The target was 5-(carboxyamino)imidazole ribonucleotide synthase from Lactobacillales.

Target sequence: MKSNSEKGIILPPATIGIIGGGQLGQMMALAAKAMGYKVGVLDPMRDCPTSQVCDFQIVAEYTDHHALMQMAEQSDVLTYEFENVDLASLKVAQELVTIPQGTNLLAITGDRIREKNFLSSHEIPVTSYQVVEKPTDLEMAIAKLGYPSILKTSEGGYDGHGQQDINSEADLLAGQRLVAQAPCILEQRQNFTKELSVMVTRSREGIIQCFPVVENEHQHHILHQSIVPARVSQNVQDNARKIARKIAQGLELRGVLGIEFLC

Starting nanobody (VHH), numbered sequentially: QVQLQESGGGLVQAGGSLRLSCAASGSSSRFNSTGWYRQAPGKQRELLASIFESGKTYYADSVKDRFTISRDNAKNTVYLQINSLKPEDTAVYYCNSFFLVEGGEFESYWGQGTQVTVSS

Backbone model:
């Protein structure tokens, strides 16, 4: 019983618990700290990047139900990185503590197929893709999308595990082996020059706010620095924020969400 | 250095009961929460029950009406009462407790486990 908010609004200096200490978690923590909240993070990596800006860390796996409930005990509200949190584990935590954004966000964003369906149904641009549920589906999917493309498992695989480049027919057998392990999605490979991020909030009353567009630079496959404002045109920044607002509305977001763009 | 020791396991007939204990020692840190888990041969370890600093509890659906978790802060011990035991409850039972450590981190520690065997 940690809510003292007016009509479900959680105000500073309340404690926000973040499940996930990766790039999105770090961005959420920075935004929350700037607004005067206390912040905790749960992540299996001791001294994860996000912990550098938090008041405490719980060192545990994202699927550790007890640890998630421990985080709930230390927090007035929980939020999560949609890429790193198991839905079943979060539902267990939800039995003991309020998660204002619920589990709908994770149910949609934790599966690449459901995510693509959500974005398409809200007329948000997505890369061309094909669902590949069986190894025998892959050839048809490749015929439709062409080369180059990338095959990803529908769940997980955000750090390069569970992915297979499809650059030619020579990659077919490797791709079929990946599909045999789990349902996949085949995406047309995109060329991009920058990665952008937008933090968006939506209040209980439906008020949506976007933070300045951030440019992320990586070195050696890890986030090196975040640049504010991003070094892109105002039109690109405005469009990124517009898309972020549409996503927040369509999700009926309550809380904070980080959205990444490739441009 | 925190150490956890489970006890109270053993052989029991189906329908019987046992009281498992998880005692913490080796540090002046108070525990913040304790979870009881079990692992049967060849299976994944599963969470059965948790108790938190606030006194709130959690129970897995599989044991909700048969198991009760409690604690005695004076003894720095957490208990799991396991009733109406069935052969499928046979497993090694473990406790895992979180403690606040220096530097503002919560870390968990595992006990060595106690065997529970339920005969038909």
């Amino acid at each position: 019983m940690k809510s003292n908010s007016e009509k479900g609004i959680i105000l500073p200096p309340a404690t926000i618990g973040i499940i996930g200490g990766g790039q999105l978690g770090q961005m959420m923590a920075l935004a929350a700290k700037a607004m005067g909240y206390k912040v905790g993070v749960l992540d299996p990596m001791r001294d994860c990047p996000t912990s550098q800006v938090c008041d405490f860390q719980i060192v545990a796996e994202y699927t550790d139900h007890h640890a998630l409930m421990q985080m709930a005990e230390q927090s007035d509200v929980l939020t999560y990185e949609f890429e790193n949190v198991d839905l079943a584990s979060l539902k267990v935590a939800q039995e003991l503590v309020t998660i204002p954004q619920g589990t709908n966000l994770l149910a949609i964003t934790g599966d690449r197929i459901r995510e693509k369906n959500f974005l398409s149904s809200h007329e948000i641009p997505v890369t061309s893709y094909q669902v590949v549920e069986k190894p025998t589906d892959l050839e048809m999917a490749i015929a439709k999308l062409g080369y180059p493309s990338i095959l990803k498992t529908s769940e997980g695989g955000y750090d390069g595990h569970g992915q297979q480049d499809i650059n030619s027919e020579a990659d077919l057998l490797a791709g079929q082996r990946l599909v045999a392990q789990a349902p996949c999605i085949l995406e047309q490979r995109q060329n991009f020059t920058k990665e952008l991020s937008v933090m968006v909030t939506r209040s209980r009353e439906g008020i949506i706010q976007c933070f300045p567009v951030v440019e992320n630079e990586h070195q050696h496959h890890i986030l090196h620095q975040s640049i504010v404002p991003a070094r892109v045109s105002q039109n690109v920044q405005d469009n990124a924020r517009k898309i972020a607002r549409k996503i927040a509305q369509g999700l009926e977001l309550r809380g904070v969400l980080g959205i990444e763009f490739l441009c | 250095q925190v150490q956890l020791q489970e006890s109270g396991g053993g052989l029991v007939q189906a329908g019987g009961s046992l009281r498992l204990s998880c005692a913490a020692s080796g540090s002046s840190s108070r525990f913040n929460s304790t979870g009881w888990y079990r692992q049967a041969p060849g299976k994944q370890r599963e969470l059965l029950a948790s108790i938190f600093e606030s006194g709130k509890t959690y129970y897995a659906d599989s044991v909700k009406d048969r198991f009760t978790i409690s604690r005695d802060n004076a003894k720095n011990t957490v208990y799991l009462q396991i009733n109406s035991l069935k052969p499928e409850d046979t497993a090694v039972y473990y406790c895992n407790s979180f403690f606040l450590v220096e530097g503002g981190e919560f870390e968990s520690y595992w006990g060595q486990g106690t065997q529970v065997t339920v005969s038909s």

All structures and effects on binding described here were computed, not measured.

The first mutant combined S33H and N96G. In the starting nanobody, the initial reference, Ser33 of CDR1 hydrogen-bonded to the target's His66 and Gln70, while Asn96 of CDR3 only grazed His66. The result was a large predicted loss, with no reliable binding pose. Histidine may have crowded the target helix, or glycine may have loosened the base of CDR3; the two effects could not be separated.

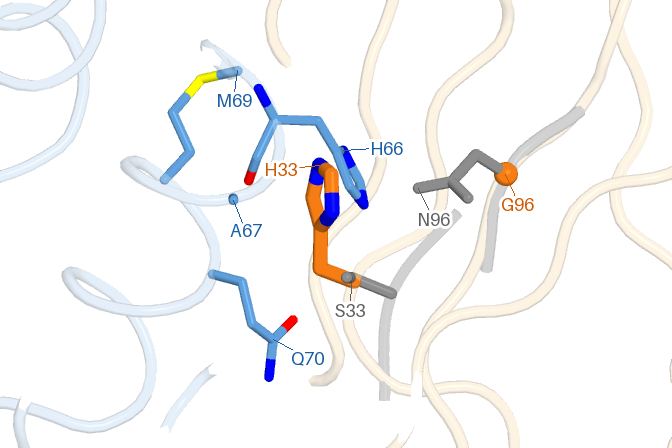
S33H and N96G laid onto the reference pose near target His66 and Gln70, with old side chains gray, new ones orange and target residues blue. Each close-up shows one of several predicted models, with close polar atoms joined by dashes; the text counts only contacts that most of the models share.

Next came S33M with S50D, replacing two serines that both hydrogen-bonded to target His66, from CDR1 and CDR2 respectively. The calculation strongly disfavored the pair and could not place the nanobody with confidence. A long side chain at 33 or a partly buried charge at 50 could each have been responsible.

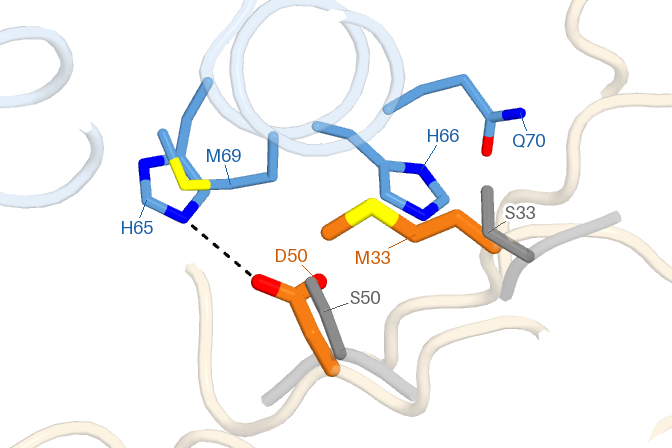
S33M and S50D beside target His65, His66, Met69 and Gln70.

F98P replaced a CDR3 ring that rested on the target's Ile58, His66, Ala67 and Gln70. It was predicted to be severely deleterious, and no dependable complex emerged. Proline offers less nonpolar surface and lacks a backbone NH, so it probably both weakened the packing and distorted the loop.

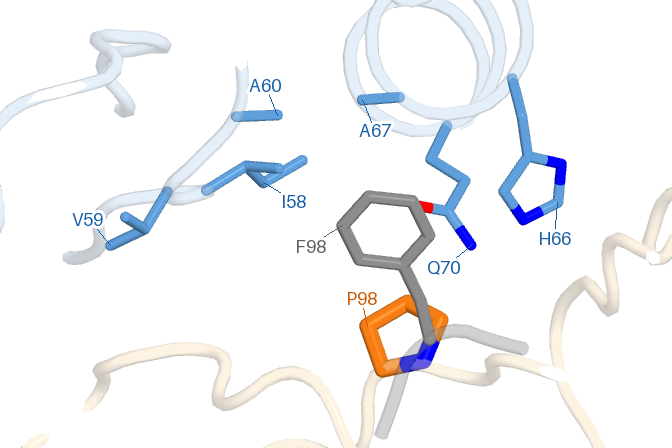
F98P among target Ile58, His66, Ala67 and Gln70.

In CDR2, S54V removed a hydroxyl that hydrogen-bonded to target Glu73. This gave a predicted loss. Valine hardly reached the glutamate, and the likely cost was leaving that carboxylate without a polar partner here.

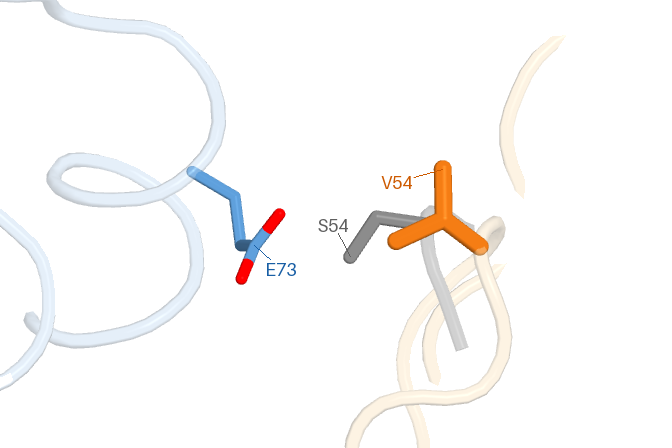
S54V next to target Glu73.

G35L added a side chain where CDR1 had made only faint contact with target His66. The mutant was heavily disfavored by the calculation, and its pose was uncertain. Glycine presumably left room for the histidine ring, which leucine would have taken up.

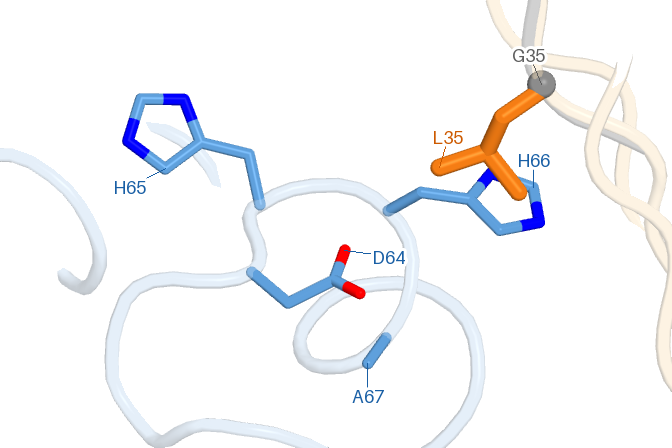
G35L laid onto the reference pose, with target Asp64, His65, His66 and Ala67.

F106V altered a CDR3 residue whose ring lay against target Phe56, Ile58 and Gln74, and whose backbone paired with Gln57 and Val59 of the target strand. The replacement was predicted to be deleterious. Valine kept only the Ile58 contact and lost the backbone hydrogen bonds, suggesting that the ring helped hold the loop against the strand.

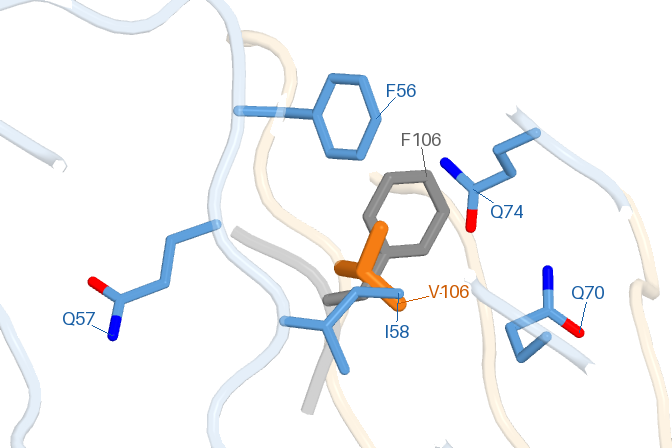
F106V facing target Phe56, Gln57, Ile58 and Gln74.

S33V, S54K and F98I were then made together, still on the starting nanobody. Ser33 had bonded to target His66 and Gln70, Ser54 to target Glu73, and Phe98 had spanned the target's Ile58 and neighboring helix. The combination brought a predicted gain and became the reference. Val33 nestled against target His66, Met69 and Gln70, with a backbone hydrogen bond to Gln70. Lys54 bonded to target Glu73 through its backbone, without a salt bridge, and Ile98 kept the helix contacts but gave up Ile58. Nearby, the binder's Asn32 and Tyr37 gained packing on the helix, while its Phe52 lost touch with His66. Compact branched side chains may have seated the helix better, though no single replacement could be credited.

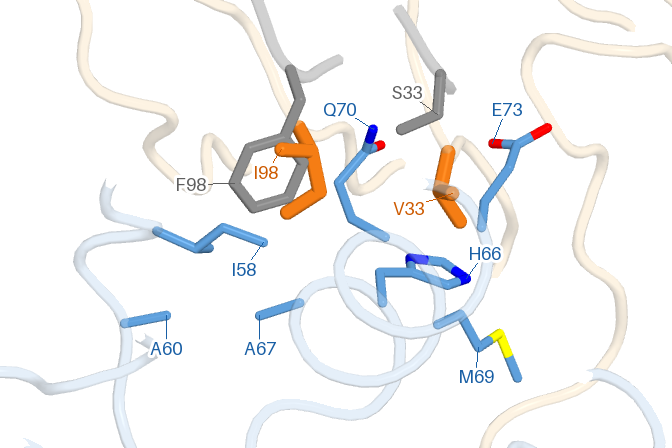
F98I and S33V around target Ile58, His66, Ala67, Met69 and Gln70.

On this background, Y58V, E107Y and S108H changed three binder residues with different jobs. Tyr58 had covered target Met69 and Val92, Glu107 had formed a salt bridge with target Arg46, and Ser108 had hydrogen-bonded to target Asp64. A large predicted loss followed, with no trustworthy pose. Shrinking a hydrophobic CDR2 contact while disturbing polar links from CDR3 was plausibly too much at once.

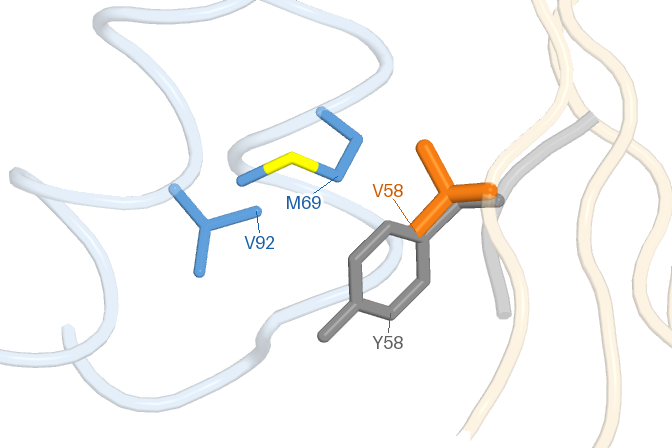
Y58V near target Met69 and Val92.

F52L trimmed a CDR2 side chain that sat on the target's Met69, Glu73 and Leu96. It was favored by the calculation and carried forward. Leucine touched the same residues, while the binder's Tyr37, Leu47 and Lys56 each lost some packing, so the contacts did not explain the gain. Perhaps an aliphatic side chain fitted between the helices more easily than a flat ring.

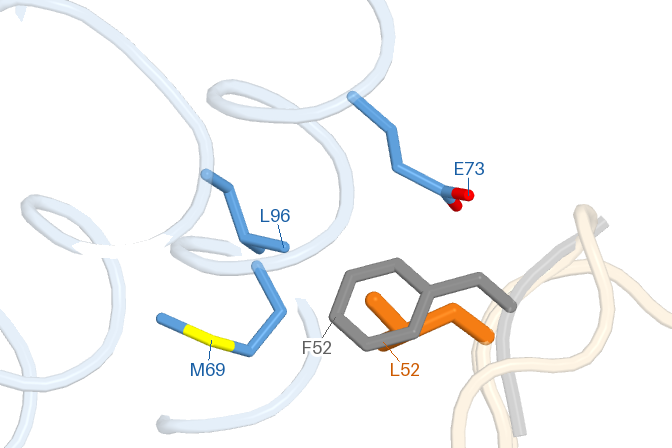
F52L against target Met69, Glu73 and Leu96.

Another mutant joined N32Q and F106M to the reversion L52F. Asn32 had leaned on target Gln70, Leu52 on the patch around target Met69, and Phe106 on target Phe56, Ile58, Gln70 and Gln74. The set was predicted to be highly deleterious. Gln32 retained its contact, but Phe52 missed target Leu96, and Met106 lost target Phe56 and Gln70 while preserving the strand pairing. The binder's Val33 and Glu53 also lost interactions, whereas its Lys56 gained a salt bridge to target Glu73. Undoing the favored leucine and removing the ring at 106 probably both contributed.

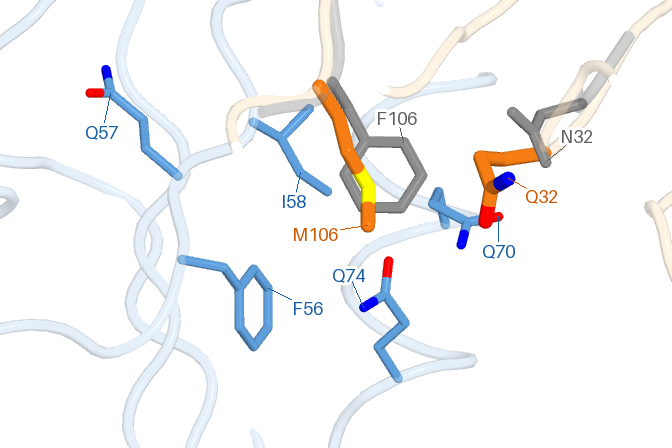
F106M and N32Q with target Phe56, Ile58, Gln70 and Gln74.

G35E, S50K and F106I replaced the glycine and serine beside target His66, along with the ring over the target strand. The calculation strongly disfavored this mutant and yielded no convincing pose. Long charged side chains likely found too little room around the histidine, and isoleucine may have shared valine's shortcoming at 106.

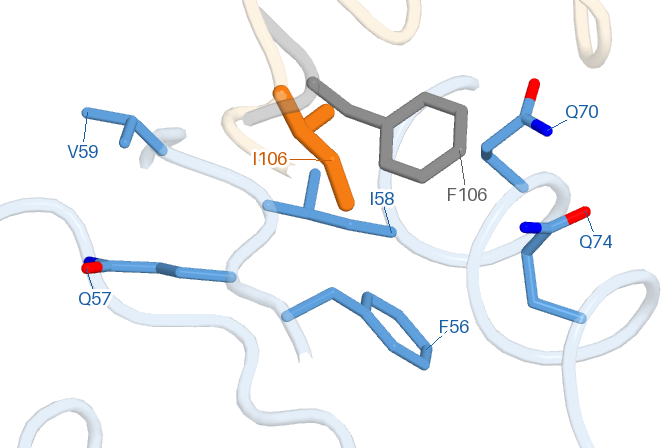
F106I laid onto the reference pose, by target Phe56, Gln57, Ile58 and Val59.

N32V and G35A both fell in CDR1, where Asn32 contacted target Gln70 and Gly35 brushed target His66. The predicted loss was large. The nanobody adopted a different pose, with Val32 on target Ala88 and Ala35 just reaching target Val92. Even a methyl group at 35 may have been too much for the original fit, although the change at 32 could also have driven the shift.

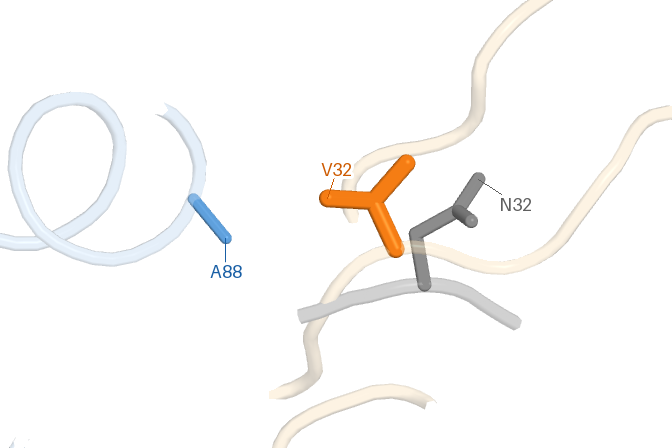
N32V near target Ala88, with the old binder laid onto the new pose.

In CDR3, G104N was paired with F106Y. Gly104 had only skimmed target Phe56 in the reference, while Phe106 lay along the target strand and reached Gln70 and Gln74. The pair was predicted to be beneficial and became the new reference. Asn104 packed against target Phe56, hydrogen-bonded to the Asp55 backbone and paired its own backbone with Gln57. Tyr106 preserved the strand packing and pairing, let go of target Gln70 and added a hydrogen bond to target Gln74. Between them, the binder's Glu105 gained packing against target Arg46. Together, the replacements seemed to add polar anchors without sacrificing the aromatic ring.

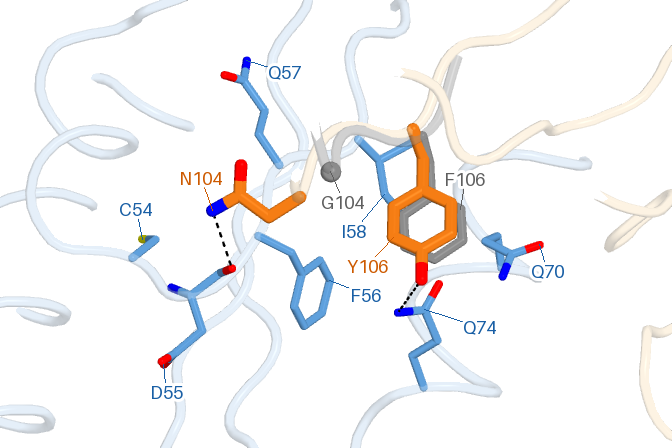
F106Y and G104N along target Asp55, Phe56, Gln57, Ile58 and Gln74.

T34A, K56R and Y58F followed. The binder's Thr34 had marginal contact with target His66, Lys56 had no steady partner, and Tyr58 touched target Val92. The mutant was predicted to be roughly neutral and was not retained. Ala34 stayed marginal, Arg56 formed a salt bridge with target Glu95 and met Leu96, and Phe58 spread over target Met69, Val92 and Leu96. These extra contacts did not account for the flat result; the cost of desolvating the charges may have offset them.

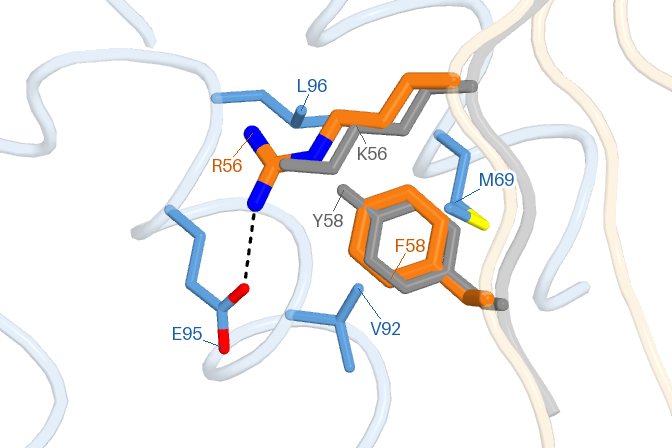
Y58F and K56R opposite target Met69, Val92, Glu95 and Leu96.

S50R and L52H changed the CDR2 serine bonded to target His66 and the leucine lying on target Met69, Glu73 and Leu96. They produced a large predicted loss and no credible pose. Arginine was probably too bulky for the serine's site, and histidine may have been too polar for the methionine and leucine patch.

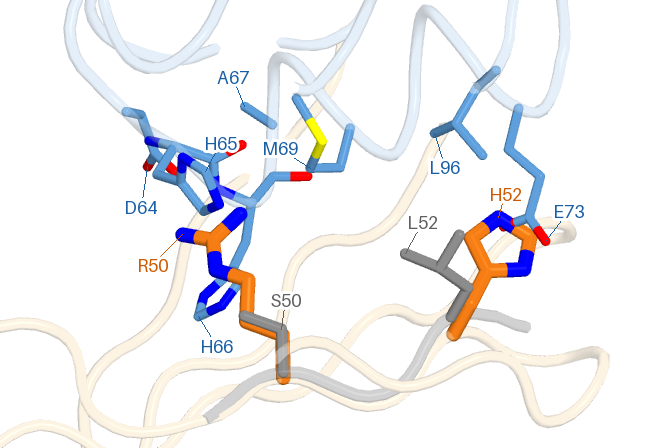
S50R and L52H laid onto the reference pose, with target His66, Met69, Glu73 and Leu96.

The best design overall carried S33V, F52L, S54K, F98I, G104N and F106Y, which together gave a large predicted gain over the start and a confidently modelled interface.

Final sequence: QVQLQESGGGLVQAGGSLRLSCAASGSSSRFNVTGWYRQAPGKQRELLASILEKGKTYYADSVKDRFTISRDNAKNTVYLQINSLKPEDTAVYYCNSIFLVEGNEYESYWGQGTQVTVSS

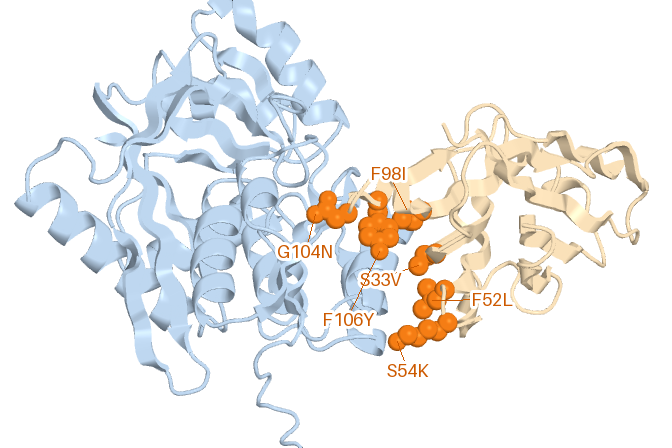
The whole final complex, with the target pale blue, the nanobody pale orange and the side chains that differ from the start as orange spheres.

Around the target helix bearing His66, Met69 and Gln70, the predictions favored a close fit of compact binder residues: Gly35, a hydrogen-bonding Ser50, and the branched Val33 and Ile98, which arrived together with Lys54. Leucine was preferred to phenylalanine at 52, over target Met69 and Leu96, and a polar residue appeared to suit 54, beside target Glu73. Along the target strand from Phe56 to Val59, they favored backbone pairing by CDR3 with an aromatic ring at 106, best as Tyr106 alongside Asn104. The best design also kept Glu105 and Glu107 against target Arg46, and Ser108 on target Asp64.

The calculations argued against proline at 98 and valine at 54. They also disfavored every mutant with a side chain at 35, a charge at 50, a bulky residue at 33 or no ring at 106, although many of those replacements were tested only in combination.